# Fitting a two-helix minibinder to a DUF1805 protein

The starting design was a 73-residue minibinder that laid two helices across a DUF1805 domain-containing protein from the PVC group.

Target: MKPALEDISLQELEVEGCRLHALRFILQGVPCLLVAGESAFVGCGAFDIHTFGRLGVPAAKVMGVSTIEDLLEATIAESNDLARKRGVVEGMSVKAAARLL

Starting binder: VDEELVEKILRVIEKAFAKAYAKASTSENPLEKWKKAVEMIIKAVKKMAEAAEEGDEEAIEEIEEEMIEMFED

This is the structural model for those sequences.
Amino acid sequence: MKPALEDISLQELEVEGCRLHALRFILQGVPCLLVAGESAFVGCGAFDIHTFGRLGVPAAKVMGVSTIEDLLEATIAESNDLARKRGVVEGMSVKAAARLL
Amino acid sequence: VDEELVEKILRVIEKAFAKAYAKASTSENPLEKWKKAVEMIIKAVKKMAEAAEEGDEEAIEEIEEEMIEMFED
């Protein structure tokens, strides 16, 4: 029987002079990652960014990451409309987008 | 892996994060308010994971309601 939630970590990060909060946990073997700035999120593929958009939150996602370090180096695969309006668009690295989060 | 449980937990987490973030974004101190909300959500998710491991469905529902209510007022 697997535990429902493992390896929970919450860290403060400084990326390009910007403070971000990074959350990682494993939910029944699925790595779930989210990085939050003051105004927007970037998450792994486990999170539905369109749900965030419907609830008023700018969000973008990356694919194929399992650590926060991987997420920061990753390229944004998809952005919801609110994130695009902030300039957080597909093809940006997460690090490059940090000032817009 | 109980895929239905994983899906349920993720959908609750998404709603809680979105609600907390929307409230934080309109506050005087958005990142600080968001940080506190995340800490509360993490504690609730830990409790939900423990309840799920014990098979206590009533506890899971109570924690879900608490998480959603955290960010209504």

The first helix ran from target L27 and Q28, past F25, L23 and L34, to a site where binder Y21 hydrogen-bonded to the backbone of the target's G37–A40 loop. The second came back alongside it, from target R19 and H21 across several hydrophobic strand residues to the target's N-terminal loop.

Nothing here was measured: the structures are models, and every verdict on binding comes from a computed assessment of the interface. Mutations always refer to the binder, and each candidate was made from the best design so far and compared with it.

## The first helix and the binder's edges

L5E+Y21F left predicted binding about the same and was not kept. Binder L5 had only grazed target Q28, and glutamate found no lasting partner. F21 stayed against the target's G37–A40 loop and V57 but, lacking tyrosine's hydroxyl, made no hydrogen bonds there. Filling this site may matter more than bonding to it.

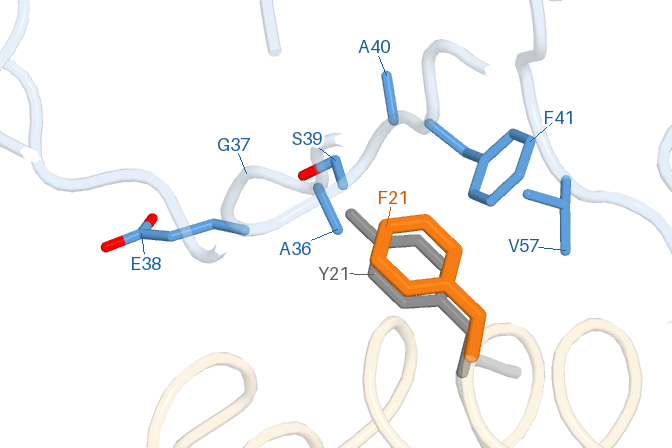
Y21F beside target A36–F41 and V57, with the old side chain in gray, the new one in orange and target residues in blue. Each close-up shows one of several predicted models, with close polar atoms joined by dashes; the description keeps to bonds found in a majority of the models.

D2L+E39D was predicted to bind worse, and the model could no longer place the binder reliably. D2, in the binder's opening loop, had brushed target Q28, while E39 on the second helix had brushed target L10. Such marginal contacts do not explain the result.

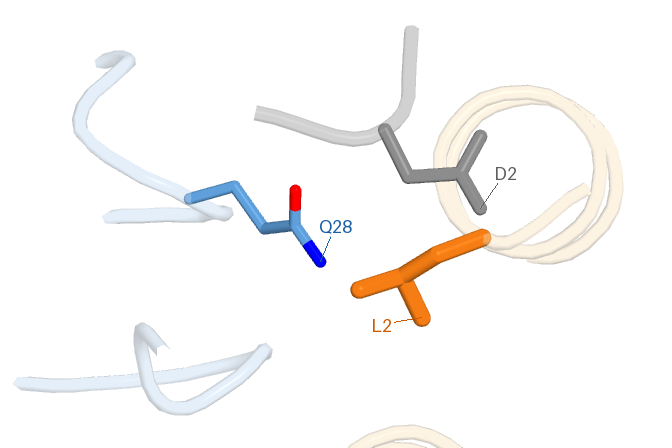
D2L near target Q28, with the variant laid onto the earlier design's pose.

The predicted effect of L10Y+I13F was negative, again with no trustworthy binding position. These first-helix residues had rested on target L27 and F25, respectively. Aromatic rings preserve hydrophobic character but add bulk, so either or both may have crowded a close fit.

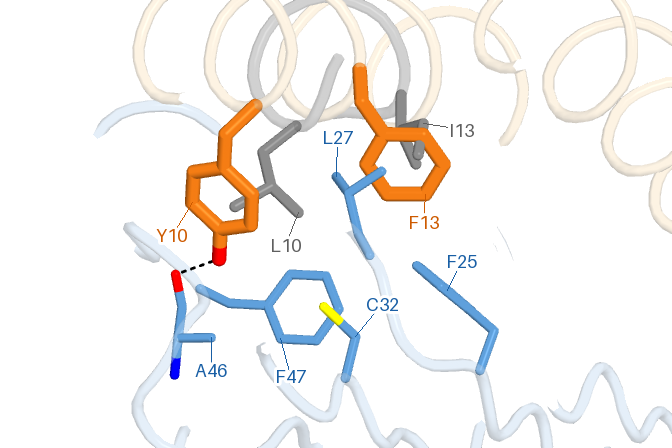
L10Y and I13F with target F25, L27, C32, A46 and F47.

## Around target L27 and the N-terminal loop

L10Q+K46V ranked lower, and its placement was uncertain. Glutamine put a polar amide where leucine had met target L27. On the second helix, K46 had lain against target L5 and I8, a contact that lysine's long carbon chain can make and a short valine may not. Either change could have been responsible.

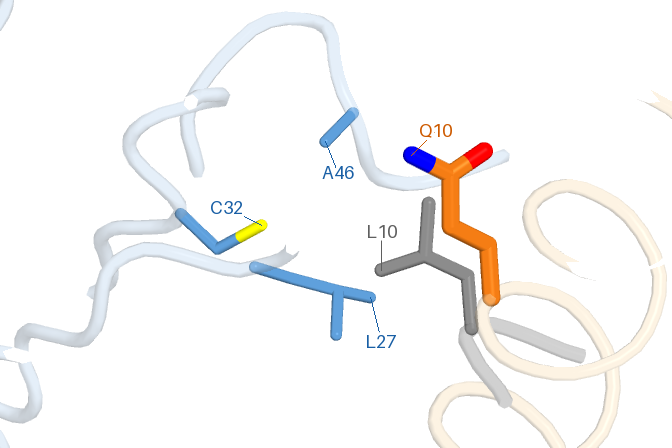
L10Q with target L27, C32 and A46.

K46F alone was predicted to weaken binding, and it too left the binding position unresolved. A phenyl ring might seem a good partner for target L5 and I8, but it lacks lysine's flexibility and water-friendly tip. One or both of those properties may matter here.

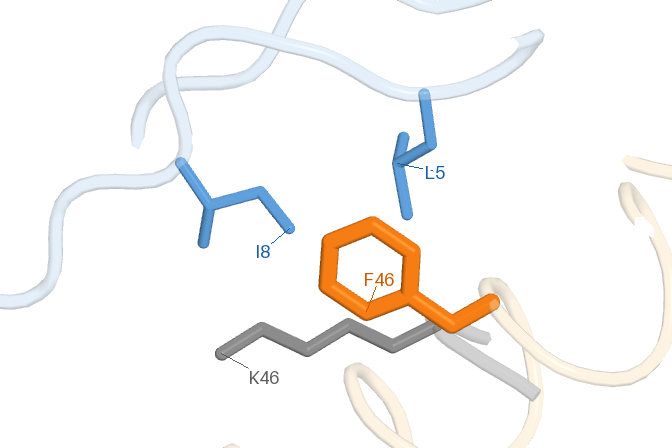
K46F beside target L5 and I8.

V45Q+E53I was less likely to bind, by the model, which found no dependable arrangement for the complex. Binder V45 had made a hydrophobic contact with target L5, whereas E53 had hardly reached target M1. A larger, polar residue at 45 is the more obvious suspect, though it was not tried alone.

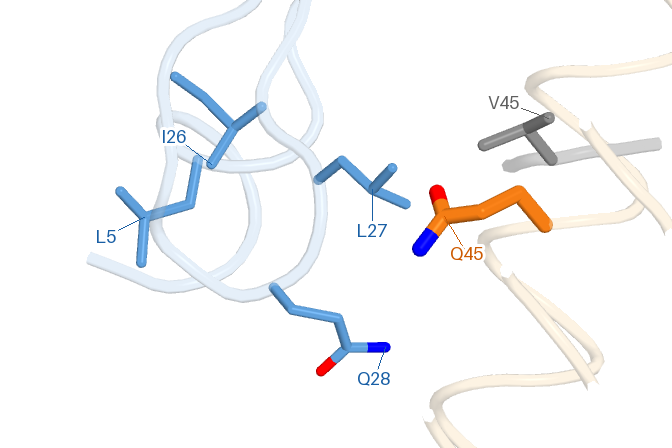
V45Q with target L5, I26, L27 and Q28.

With K46R+A49V, the ranking was essentially unchanged, so the starting design stayed. R46 retained target L5 but not I8, V49 retained target A4 but not L5, and binder I42 lost touch with target L23. Arginine's acceptance, where the phenylalanine and valine candidates fared poorly, suggests that position 46 suits a long, flexible, charged side chain.

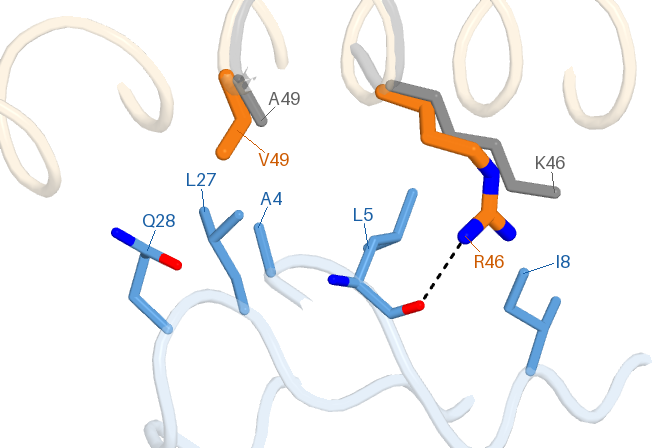
A49V and K46R with target A4, L5, I8, L27 and Q28, the old binder laid onto the new pose.

## The central patch and its bordering loops

A18K+W34H ranked lower and could not be positioned with confidence. Binder A18 had sat against target F52 and L55, and W34 against target A36 and F41. The pair put a long, charged residue into one hydrophobic contact and a smaller, more polar ring into the other, so both changes are plausible liabilities.

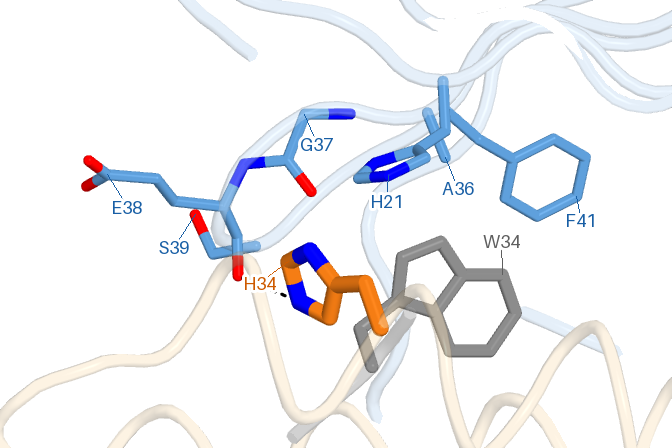
W34H with target H21, A36–S39 and F41.

E14N+E32R was predicted to bind better and became the best design so far. On the first helix, E14 had hydrogen-bonded to the backbone of target D48 and touched F52. N14 gave up F52, lay against target F47 and D48, and bonded to the backbones of both A46 and D48.

Asparagine can donate as well as accept hydrogen bonds, and it removed a negative charge beside the target's aspartate. R32 made no persistent contact, where E32 had skimmed target R19. That points to N14, although the pair was never separated. Elsewhere, binder P30 reached target E38, W34 reached target L34, and F17 traded target L34 for F25.

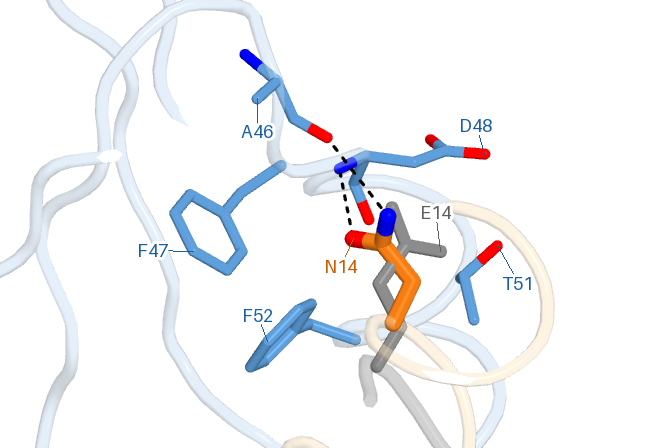
E14N with target A46, F47, D48, T51 and F52.

Y21W+K35R had a negative predicted effect. W21 still lay along the target's G37–S39 stretch, but without tyrosine's backbone hydrogen bonds or its contact with A40, and binder W34 lost target F41. R35, on the second helix, kept lysine's contact with target L10 and added H21. The larger ring at 21 may have disturbed the surrounding fit.

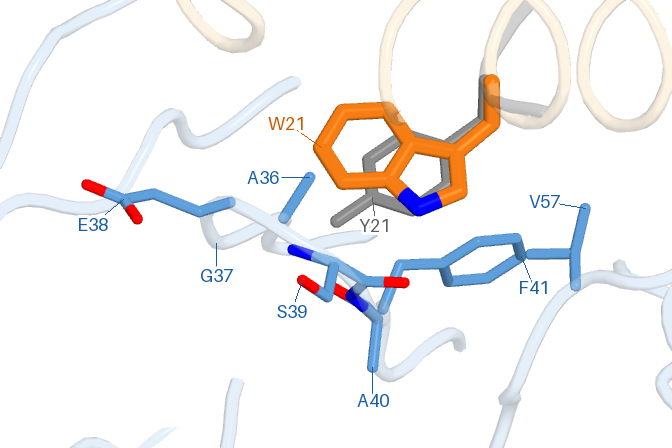
Y21W, from the K35R pairing, with target A36–F41 and V57.

Y21W+K35E was also predicted to bind worse. This time W21 touched target A40 and bonded to the backbone of S39, E35 stayed against target L10, and binder W34 lost target L34. Seeing the same direction with either charge at 35 casts suspicion on tryptophan at 21, though both candidates also gave up the lysine.

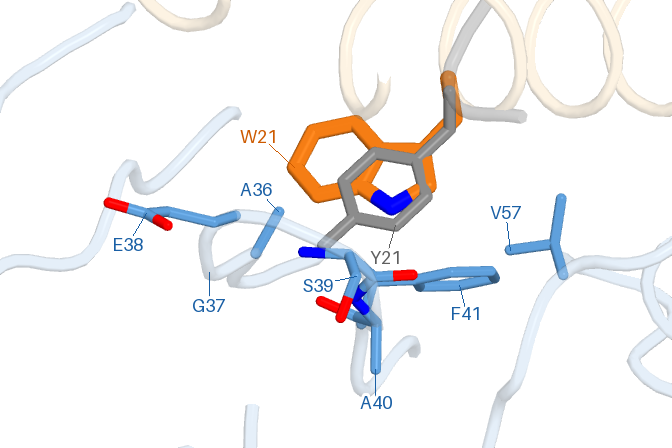
Y21W, from the K35E pairing, with target A36–F41 and V57.

## The two ends of the helix pair

S25M+I42M was predicted to strengthen binding, and both mutations were carried forward. S25, on the first helix, had scarcely reached target E38, whereas methionine extended to target S39, V57 and P58. On the second helix, M42 kept isoleucine's contacts with target I8 and F25 and added L5.

Both long, flexible side chains plausibly covered hydrophobic surface that had been out of reach, so neither gets sole credit. Backbone hydrogen bonds also appeared between binder D2 and target Q28 and between binder E53 and target A4, while F17 moved from target F25 back to L34.

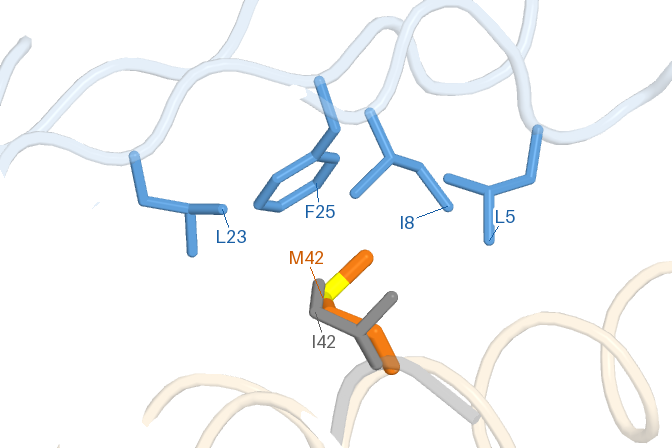
I42M with target L5, I8, L23 and F25.

V1M ranked higher and became the best design so far. The contacts do not explain why. Valine at the binder's tip had rested on target Q28, while methionine only brushed target A4 and Q28. The bond from binder D2 to Q28 disappeared, as did contacts from binder L10 to target A46 and from binder A49 to target A4.

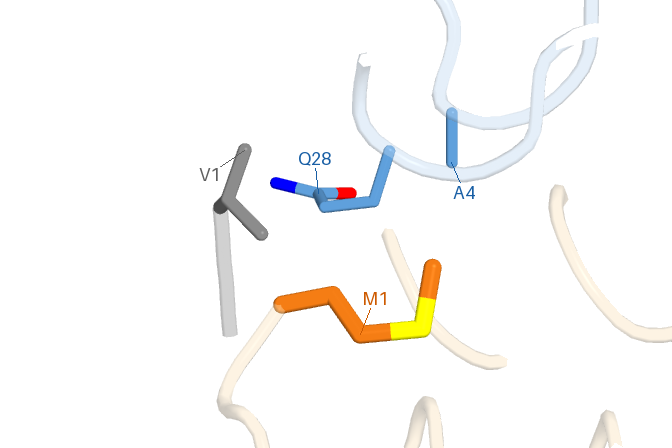
V1M near target A4 and Q28, with the old binder laid onto the new pose.

## Along the first helix

L10Q+M25L was less likely to bind, by the model. Q10 still touched target L27, but with a polar side chain, and the shorter L25 kept target S39 and V57 while losing P58. Binder Y21 and E53 also lost their hydrogen bonds to target S39 and A4, respectively. Reduced reach at 25 could explain the drop, but so could glutamine at 10, which had appeared in an earlier lower-ranked pair.

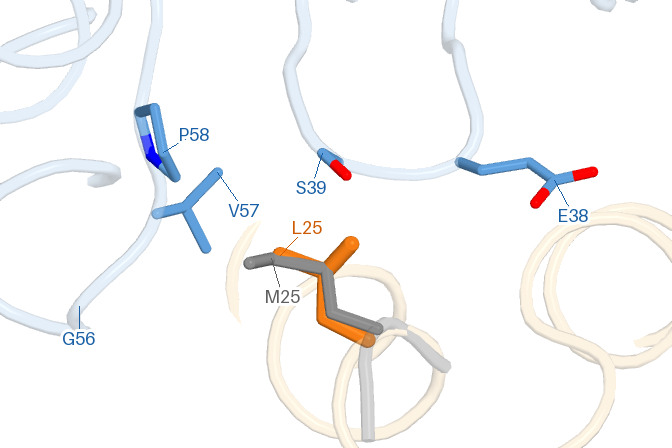
M25L with target E38, S39, G56, V57 and P58.

M1S+N14W was predicted to bind far worse. Serine lost the tip's faint contacts. W14 spread onto target C32, L34 and A46 and kept the backbone bond to A46, but not the one to D48. Meanwhile binder F17 lost target F47, M25 lost target S39, and W34 lost target L34. The bulky ring may have made its own contacts at its neighbors' expense, although M1S could have contributed.

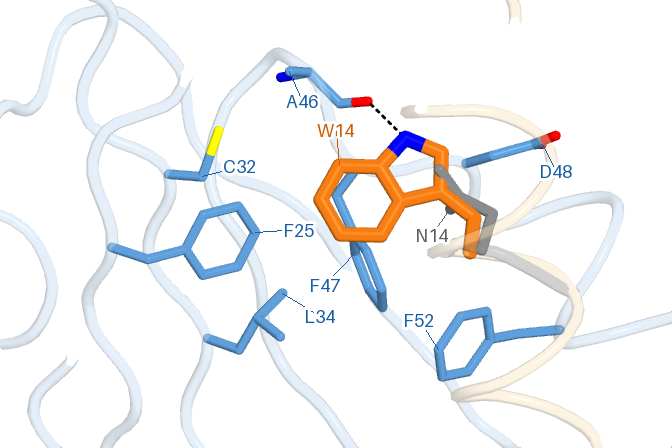
N14W with target F25, C32, L34, A46–D48 and F52.

## The G37–A40 loop and the neighboring strands

Y21M+L31S made no clear difference to predicted binding and was not adopted. M21 touched the same target residues as tyrosine (A36, S39, A40 and V57) without the hydrogen bonds. Binder L31, early in the second helix, had covered target R19, H21, G37 and E38. Serine gave up most of that coverage but hydrogen-bonded to R19 and H21.

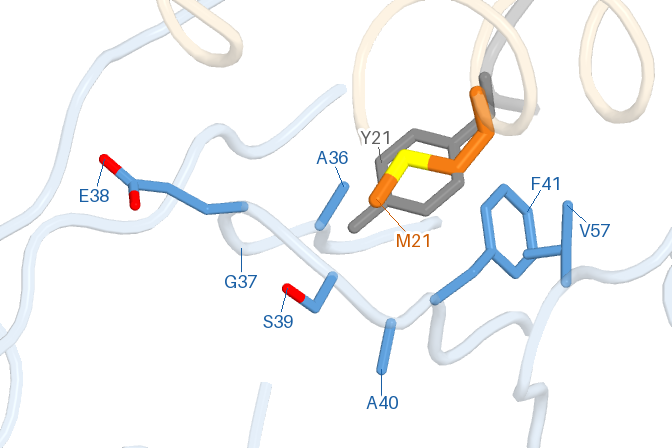
Y21M with target A36–F41 and V57.

On its own, L31S had a negative predicted effect. Serine now bonded only to target H21, the salt bridge from binder K35 to target E12 was lost, and binder F17 left target L34. With Y21 present, a small polar residue apparently could not replace leucine's broad contact. Methionine at 21 may have offset that cost in the previous candidate, but it was never tried alone.

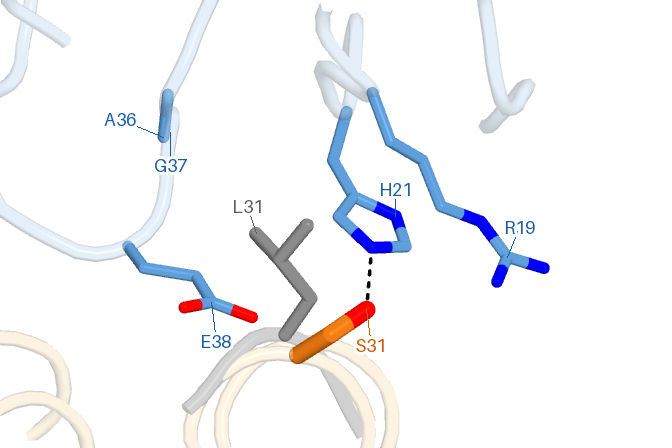
L31S with target R19, H21 and A36–E38.

F17Y ranked far lower, despite adding only a hydroxyl. Binder F17 had nestled among target L23, L34 and F47. Tyrosine kept L23 and F47 but exchanged L34 for F52, while binder W34 lost target F41 and E53 lost its close contact with target A4. The likely problem was a polar group in a hydrophobic pocket, with no hydrogen bond to the target to repay its burial.

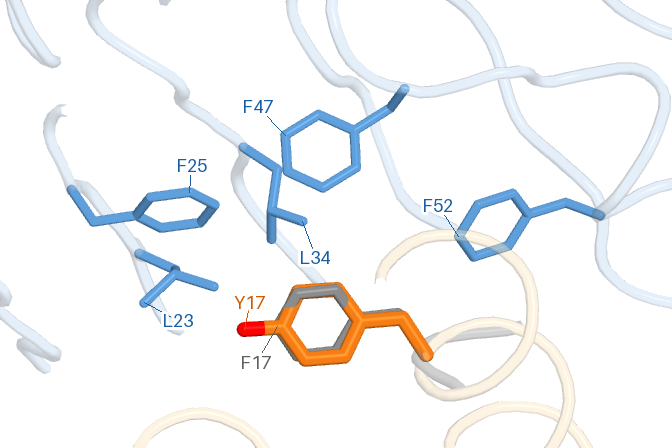
F17Y with target L23, F25, L34, F47 and F52.

W34F was predicted to weaken binding. The smaller ring still met target L34 and A36 but no longer reached F41, and a new backbone hydrogen bond between binder L31 and target H21 did not make up the difference. Together with the earlier histidine candidate, this suggests that the site needs tryptophan's full span.

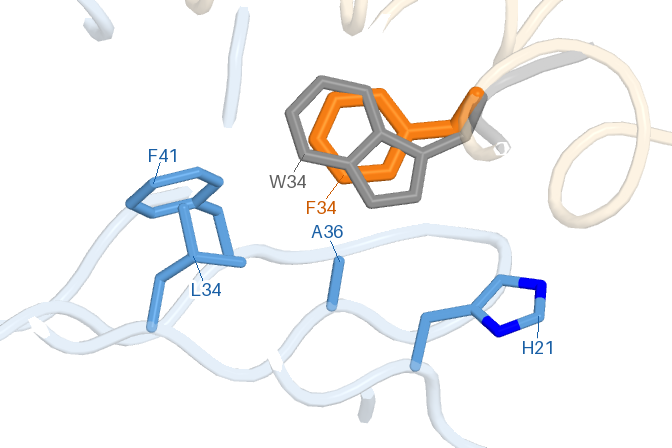
W34F with target H21, L34, A36 and F41.

## What this target wants

The best design overall carried V1M+E14N+S25M+E32R+I42M. It was predicted to bind far better than the starting design, with a confidently modelled interface.

Final binder: MDEELVEKILRVINKAFAKAYAKAMTSENPLRKWKKAVEMIMKAVKKMAEAAEEGDEEAIEEIEEEMIEMFED

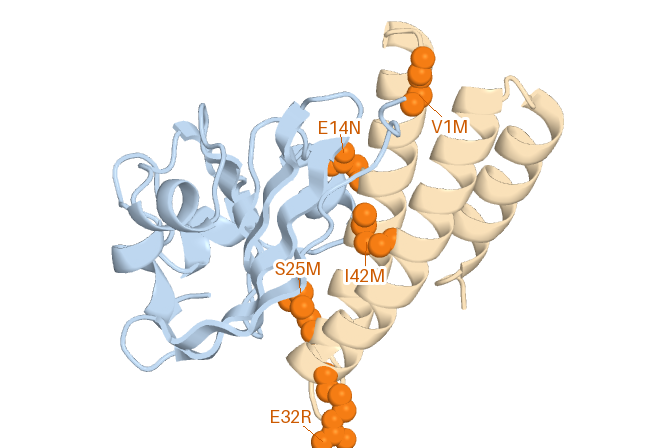
The final complex, with the target in pale blue, the binder in pale orange and the side chains that differ from the start as orange spheres.

The predictions favor a closely fitted hydrophobic center. The clearest cases are phenylalanine at binder position 17, among target L23, L34 and F47, and tryptophan at 34, spanning target L34, A36 and F41. Leucine was preferred to serine at 31, beside target R19 and H21. Binder L10, I13, A18 and V45 also form hydrophobic contacts worth keeping, though they were only changed in pairs.

Around that center, the predictions favor reach and flexibility: methionine at 25 toward target V57 and P58, methionine at 42 toward target L5, I8 and F25, and lysine or perhaps arginine at 46. At 14, they point to a small, neutral amide that can bond to the target's A46–D48 backbone. The support for N14, M25 and M42 comes from paired mutations, and methionine at 1 was favored for no evident structural reason. Position 21 appears to need a side chain that fills the site by the target's G37–A40 loop, with tyrosine, phenylalanine and methionine all tolerated in the combinations tried.

The changes to avoid are a hydroxyl at 17, a smaller ring at 34, phenylalanine at 46, serine at 31 alongside Y21, and probably tryptophan at 14 or 21. In these models, extra contacts from one side chain were no guarantee of a better design, particularly when its neighbors lost theirs.